Shaping a minibinder against copper resistance protein C

The site on copper resistance protein C from Enterobacterales posed a problem of mixed chemistry. Its strands displayed lysines and histidines beside a valine, while its loops carried acidic residues and a phenylalanine. A binder had to cover the nonpolar surfaces while leaving the charged groups either a partner or access to water.

The target sequence was: MKNNRLLTLTGTLALLLSSFFTTQAQAHAHLKSAEPAAGSTVESAPGHLMLHFTEALEPTFSAADVTDSQGKTVKTAQAVVDDADKSALIVPLEDVLPSGKYTVNWHVVAVDGHKTKGDYTFTVK

The starting minibinder, 63 residues long, was: DMEAIRLSRMFRATLEEYLRRVRENGLKATSPEGRAMIREVKRLQQLAFDADDEAARRRAAAQ

The predicted pose of the binder on its target:
């Protein structure tokens, strides 16, 4: 009885303190840069996309998809958070992209629990 | 928009509880409880995004 109440109170206080600190400056993950860069034209089709965010990402609930100029979904492998850089989302492309404009639709959850989504385009010459 | 705020709070609370159980109780993503919680978090994630989009459409239409 006594130990359970002590553990519960300790756990509750720690959660409150953690939430307070994690909600400070950069609570939302914003897209900082991408490869290929947002709005760019590249000479050759990329083998993967790399999306860099302003916050570390929660890997279970962060993902992206790619569509071509006609709205057709491009085949991708499961997007993954980079083990070496937790703020980077890697989207492997399964096929060589033909020339055209592509839309990347992303949705991520930062490690502080905040959700964001967005999109950008790039063009393969 | 009150609906978008409510859904975002529900999403956040459910996500935080899932992560707490992973951290404190060793909840496995592949367990029945883990799969059920992930499914619920994903459901709320989508509902909250849809509510955000609807609120944005209403603001745009009012301008």
């Amino acid at each position: 009885m006594k130990n359970n109440r002590l553990l519960t109170l300790t756990g509750t206080l720690a959660l409150l303190l953690s939430s307070f600190f994690t909600t400070q400056a950069q609570a939302h993950a914003h897209l900082k840069s991408a490869e290929p860069a947002a709005g760019s034209t590249v000479e050759s089709a990329p083998g993967h996309l790399m999306l860099h965010f302003t916050e570390a990402l929660e890997p279970t609930f962060s993902a992206a998809d790619v569509t071509d100029s006609q709205g057709k979904t491009v085949k991708t492998a499961q997007a993954v958070v980079d083990d070496a850089d937790k703020s980077a989302l890697i989207v492997p492309l399964e096929d060589v992209l033909p020339s055209g404009k592509y839309t990347v639709n992303w949705h991520v959850v930062a490690v502080d629990g905040h959700k964001t989504k967005g999109d950008y385009t790039f063009t393969v010459k | 928009d009150m609906e978008a705020i409510r859904l975002s709070r529900m999403f956040r609370a459910t996500l935080e509880e899932y992560l707490r159980r992973v951290r404190e109780n060793g909840l496995k993503a592949t367990s029945p409880e883990g799969r059920a919680m992930i499914r619920e978090v994903k459901r709320l994630q989508q509902l909250a995004f849809d509510a955000d989009d609807e609120a944005a459409r209403r603001r745009a239409a009012a301008q």

The binder met the target with its first and second helices. Each step made one replacement in the working design, meaning the best design up to that point, and was judged against it. All structures were predicted, and all outcomes came from comparing computed interfaces rather than from measurement.

The first step was Phe49Ser, in the binder's second helix, where the phenylalanine lay against target residues His107, Lys115, Thr116 and Lys117. In models of the complex, the variant bound far less favorably than the starting design. No reliable binding arrangement emerged, probably because a small polar serine could not cover the strand surface that the ring had covered. Phe49 stayed.

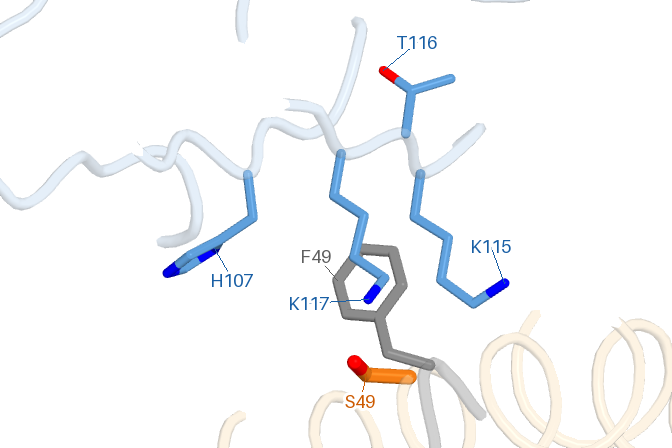
Phe49Ser is laid onto the earlier design's pose, with the old side chain gray, the new one orange, and target residues His107, Lys115, Thr116 and Lys117 blue. These views use one predicted model apiece and draw its polar contacts as dashes; the text goes by what most predictions agree on, which may be fewer bonds.

Thr14His replaced a first-helix threonine that had no lasting contact with the target. Predicted affinity improved, and the replacement entered the working design. The histidine made no lasting contact either, but binder Arg12 gained a hydrogen bond to the backbone of target Gly113. The benefit may therefore have been indirect, through a small change in how the helix sat.

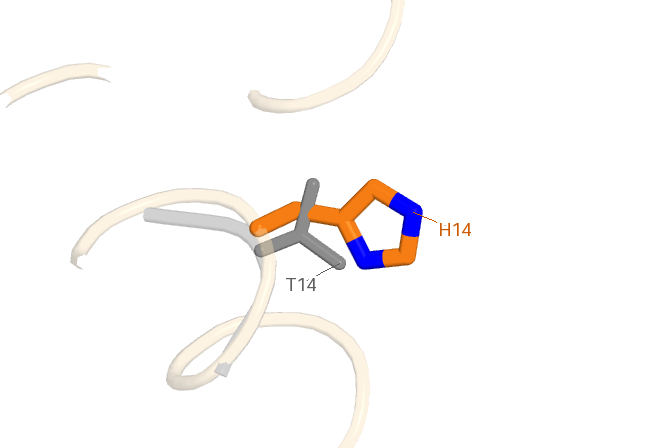
Thr14His is shown with no target residue close enough to be drawn.

Arg6Met exchanged a charged side chain for a nonpolar one early in the first helix, where the arginine had no consistent target partner. With it in place, the binder was predicted to bind better, and Met6 was carried forward alongside His14. The methionine also lacked a consistent partner, so the contacts did not explain the gain.

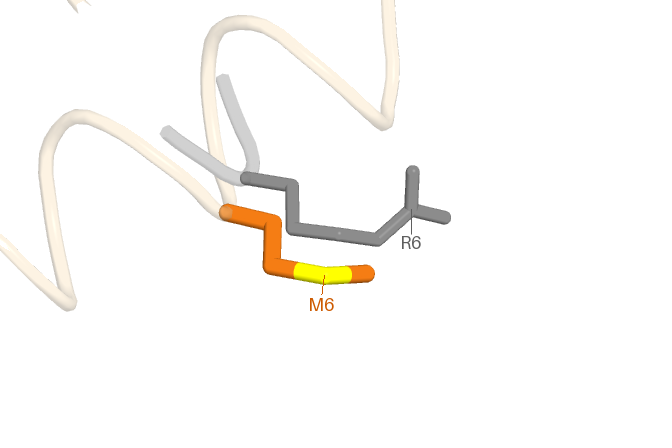
Arg6Met is shown with no target residue within drawing distance.

Leu15Val shortened a first-helix side chain that rested on target Phe61 and Gly113. The modelled variant bound less favorably than the working design, so Leu15 remained. Valine still touched Phe61 but lost Gly113, while binder Tyr18 picked up a contact with target Thr60. Leucine's extra length probably let it span loop and strand, reaching the backbone that a glycine leaves exposed.

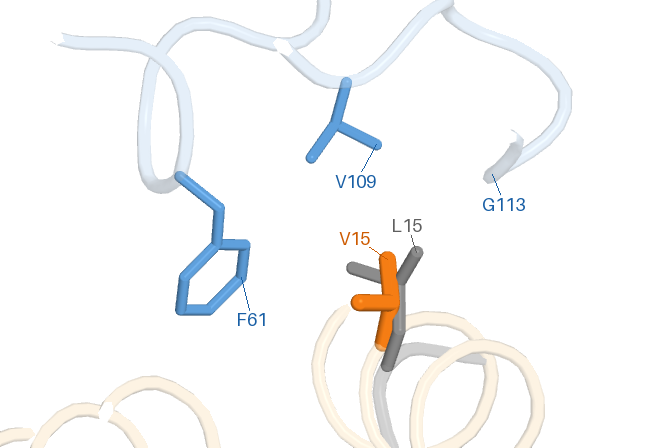
Leu15Val is shown beside target residues Phe61, Val109 and Gly113.

Phe49Tyr added a hydroxyl to the second-helix ring that covered target His107, Lys115, Thr116 and Lys117. Computed affinity fell sharply, and the replacement was dropped. Yet tyrosine preserved those contacts and added hydrogen bonds to the backbone of target Val108 and Thr116, so the contacts alone did not account for the loss. One possibility was that stripping water from the hydroxyl cost more than the new bonds repaid.

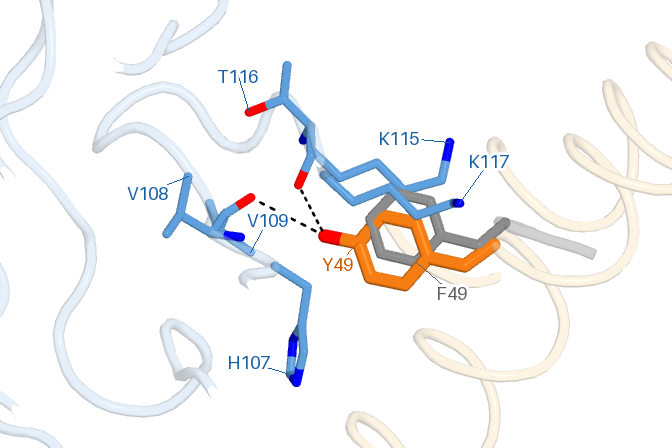
Phe49Tyr is shown with target residues His107, Val108, Val109, Lys115, Thr116 and Lys117.

Gln45Leu replaced a second-helix glutamine that formed a hydrogen bond to the backbone of target Phe61. With leucine there, the binder was expected to bind far better, and Leu45 joined the working design. The hydrogen bond gave way to packing against target Val109 and Lys115. A lysine has a long hydrocarbon stem beneath its charged tip, and that stem and the valine likely offered a surface better suited to leucine than to an amide.

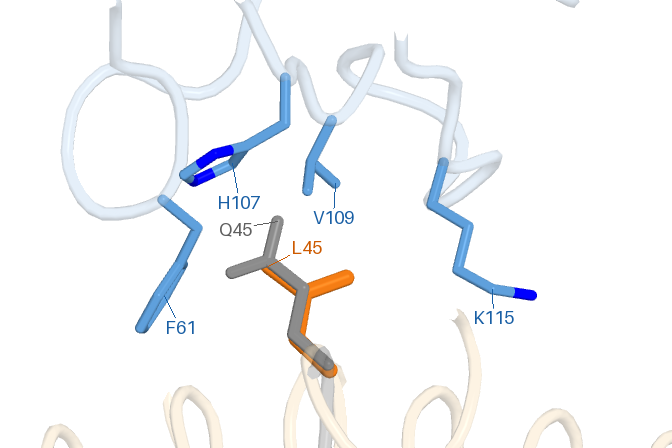
Gln45Leu is shown among target residues Phe61, His107, Val109 and Lys115.

Ala48Lys put a long, positive side chain where a second-helix alanine sat against target Lys115. In the calculations, this variant bound far less favorably than the working design, and Ala48 was retained. The binder could not be placed on the target with confidence. Crowding was a likely cause, perhaps compounded by repulsion between the two lysines.

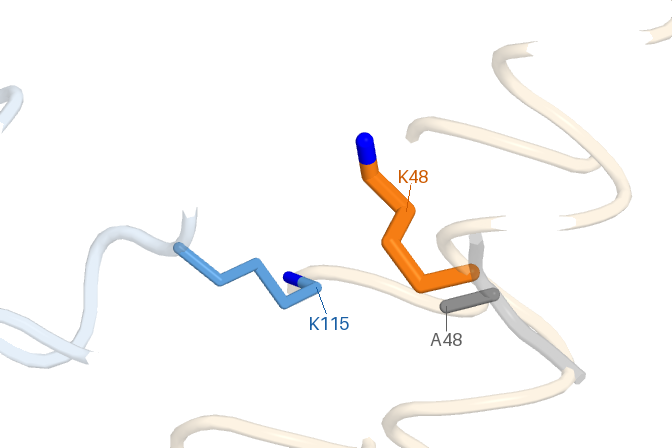
Ala48Lys is shown next to target Lys115.

Gln46Gly removed a second-helix side chain that made no regular contact with the target. Predicted affinity was essentially unchanged, and the working design kept Gln46. Glycine made no regular contact either. Although glycine tends to weaken helices, this position apparently tolerated it.

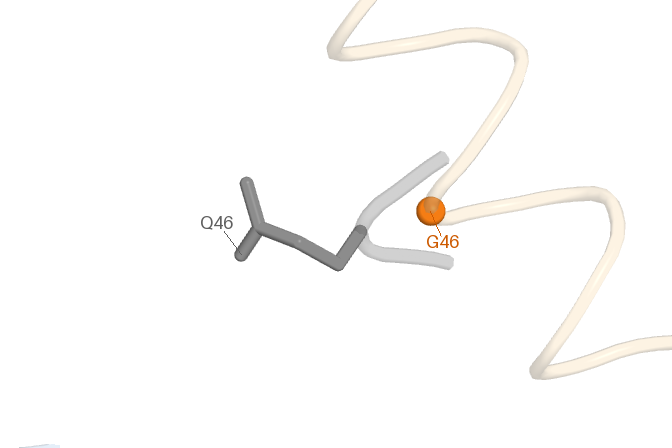
Gln46Gly is shown with no target residue near enough to appear.

Leu19His changed a first-helix leucine that only grazed target Glu58 in the working design. With histidine in place, the binder was predicted to bind about as well as before, so Leu19 stayed. The histidine leaned against Glu58 and formed a hydrogen bond with it. That bond may simply have replaced equally good ones that both side chains could make with water.

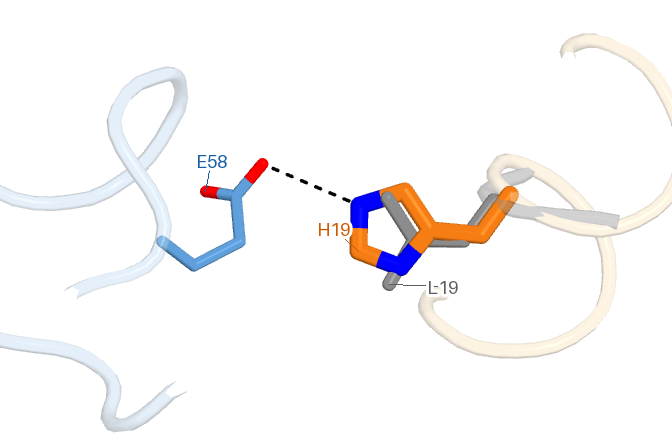
Leu19His is shown beside target Glu58.

Leu45Met substituted a longer, more flexible side chain for the second-helix leucine lying on target Val109 and Lys115. In the modelled complex, the variant bound about as favorably as the working design, which kept Leu45. Methionine settled against target Phe61 and His107 instead. This suggested that nonpolar character mattered more here than the exact partners.

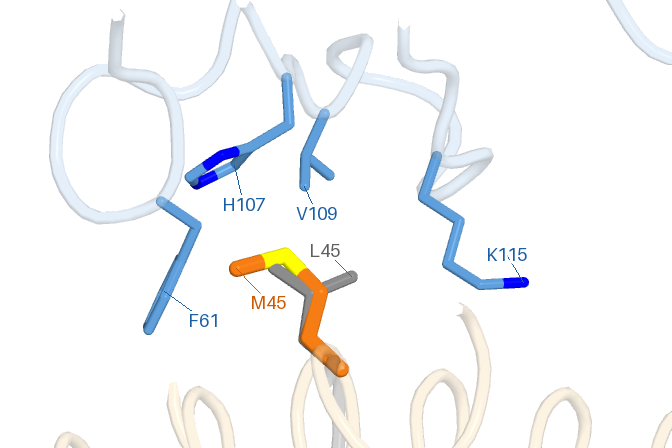
Leu45Met is shown with target residues Phe61, His107, Val109 and Lys115.

Ser8Ala took the hydroxyl from a first-helix serine that was hydrogen-bonded to target Lys115. Computed affinity stayed about level, and Ser8 was left in place. Alanine merely brushed the lysine, so the hydrogen bond seemed to have contributed little, as is common for polar contacts that compete with water.

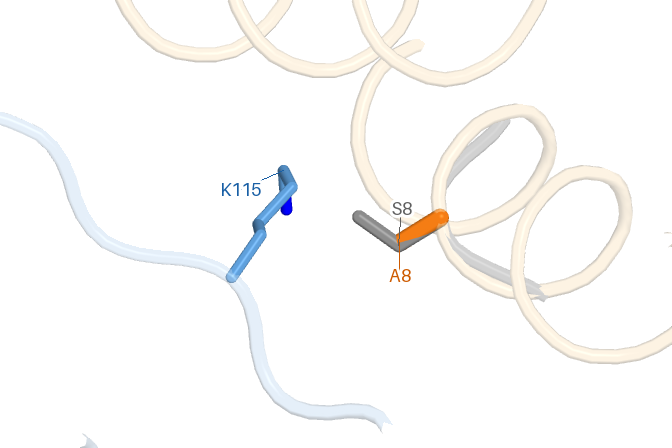
Ser8Ala is shown near target Lys115.

Phe49Ala cut the second-helix side chain that met target His107, Lys115, Thr116 and Lys117 down to a methyl group. With this replacement, the binder was expected to bind far worse, and it was not carried forward. The prediction gave no dependable complex. Since alanine is nonpolar, the result suggested that the missing ring, and not polarity alone, also lay behind the loss with serine.

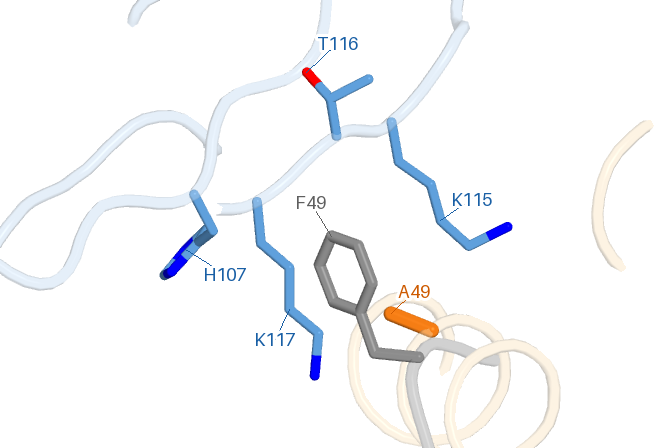
Phe49Ala is laid onto the earlier design's pose beside target His107, Lys115, Thr116 and Lys117.

Phe49Asp placed a negative charge where the same ring touched target His107, Lys115, Thr116 and Lys117. The variant was modelled as binding far less favorably, so Phe49 again remained. Its position on the target was uncertain. Aspartate might seem a natural partner for nearby lysines, but a short, strongly hydrated side chain probably could not make up for the lost packing.

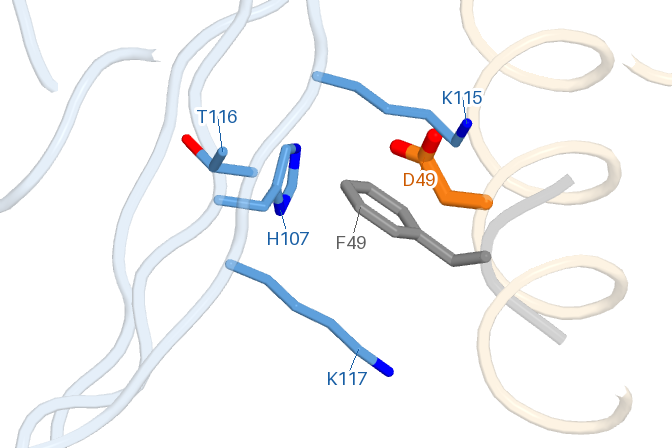
Phe49Asp is overlaid on the earlier design's pose with target His107, Lys115, Thr116 and Lys117.

Leu45Lys brought a positive charge to the second-helix position that contacted target Val109 and Lys115. Predicted affinity dropped steeply, and Leu45 was kept. No trustworthy arrangement of the two proteins was found. Lysine is long and flexible like the tolerated methionine, so its charge was the likelier problem, facing a nonpolar patch and another lysine.

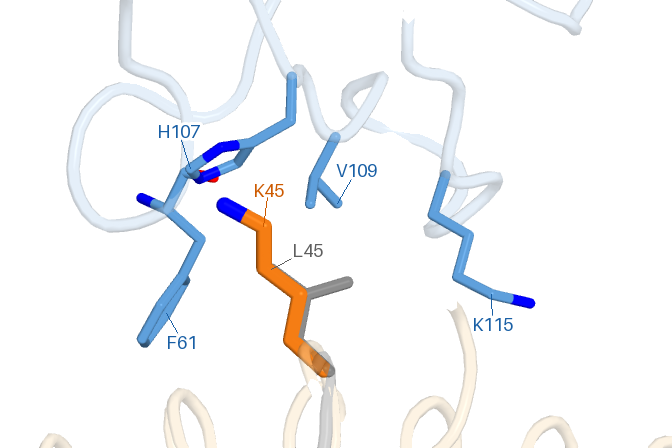
Leu45Lys is laid onto the earlier design's pose among target Phe61, His107, Val109 and Lys115.

Ala48Ile set a branched, nonpolar side chain in place of the second-helix methyl group touching target Lys115. With isoleucine there, the binder was predicted to bind far worse, and Ala48 stayed. Isoleucine still touched Lys115, but the salt bridge between that lysine and binder Asp52 disappeared. Added bulk probably disturbed the pair, and together with Ala48Lys this pointed to a shortage of room, whatever the charge.

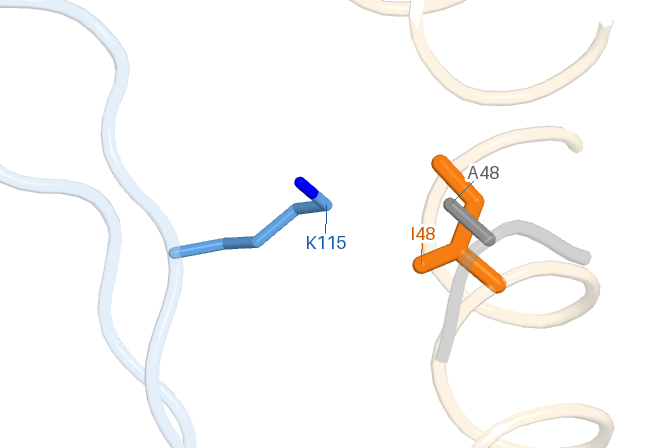
Ala48Ile is shown against target Lys115.

Tyr18Thr replaced the first-helix aromatic residue that rested on target Phe61. In the calculations, the variant bound far less favorably than the working design, which kept Tyr18. Its binding geometry could not be established. Threonine was probably too short to reach the target's ring, and its lower preference for helices may have added to the loss.

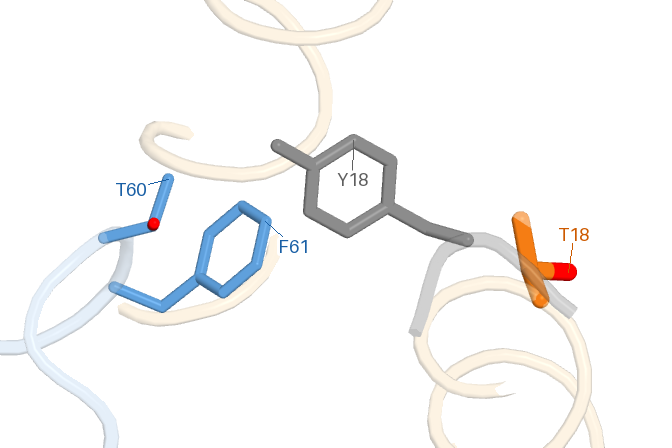
Tyr18Thr is overlaid on the earlier design's pose near target Thr60 and Phe61.

The best design of the series was Arg6Met + Thr14His + Gln45Leu. It was predicted to bind far better than the start, and its interface was modelled with confidence.

Its sequence was: DMEAIMLSRMFRAHLEEYLRRVRENGLKATSPEGRAMIREVKRLLQLAFDADDEAARRRAAAQ

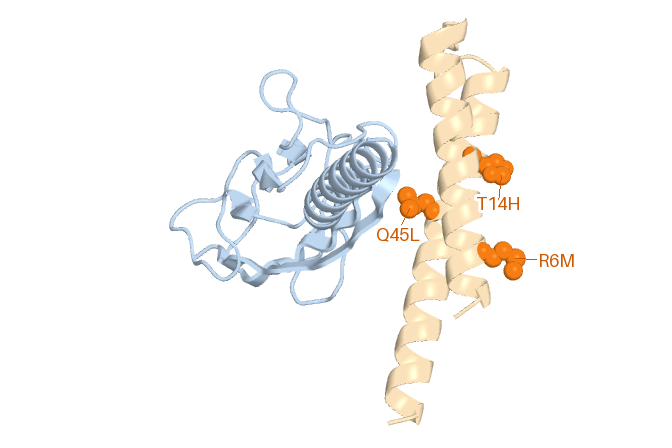
The whole final complex is shown with the target pale blue, the binder pale orange, and the side chains that differ from the start as orange spheres.

On the binder's second helix, the predictions favored nonpolar side chains fitted closely around target Lys115 and its strand neighbors. Position 49 called for phenylalanine, with serine, alanine, aspartate and even tyrosine all far worse. Position 45 suited leucine or methionine much better than glutamine or lysine. Position 48 did best with a small alanine, which appeared to leave room for the salt bridge from binder Asp52 to target Lys115. Binder Asp53 paired with target Lys117, although neither aspartate was varied.

On the first helix, the predictions favored tyrosine at position 18 against target Phe61, and leucine at position 15 reaching both Phe61 and Gly113. Binder Phe11 and Arg12, like Ile38, Val41 and Lys42 on the second helix, also lined the interface but went untested. Met6 and His14 were preferred despite lacking steady contacts, whereas position 46 and the hydrogen bonds at positions 8 and 19 made little difference. Overall, the predictions favored a binder that kept its aromatic rings at 18 and 49, its reach at 15 and a nonpolar side chain at 45, and that avoided bulk at 48 and polar or charged groups at 45 and 49.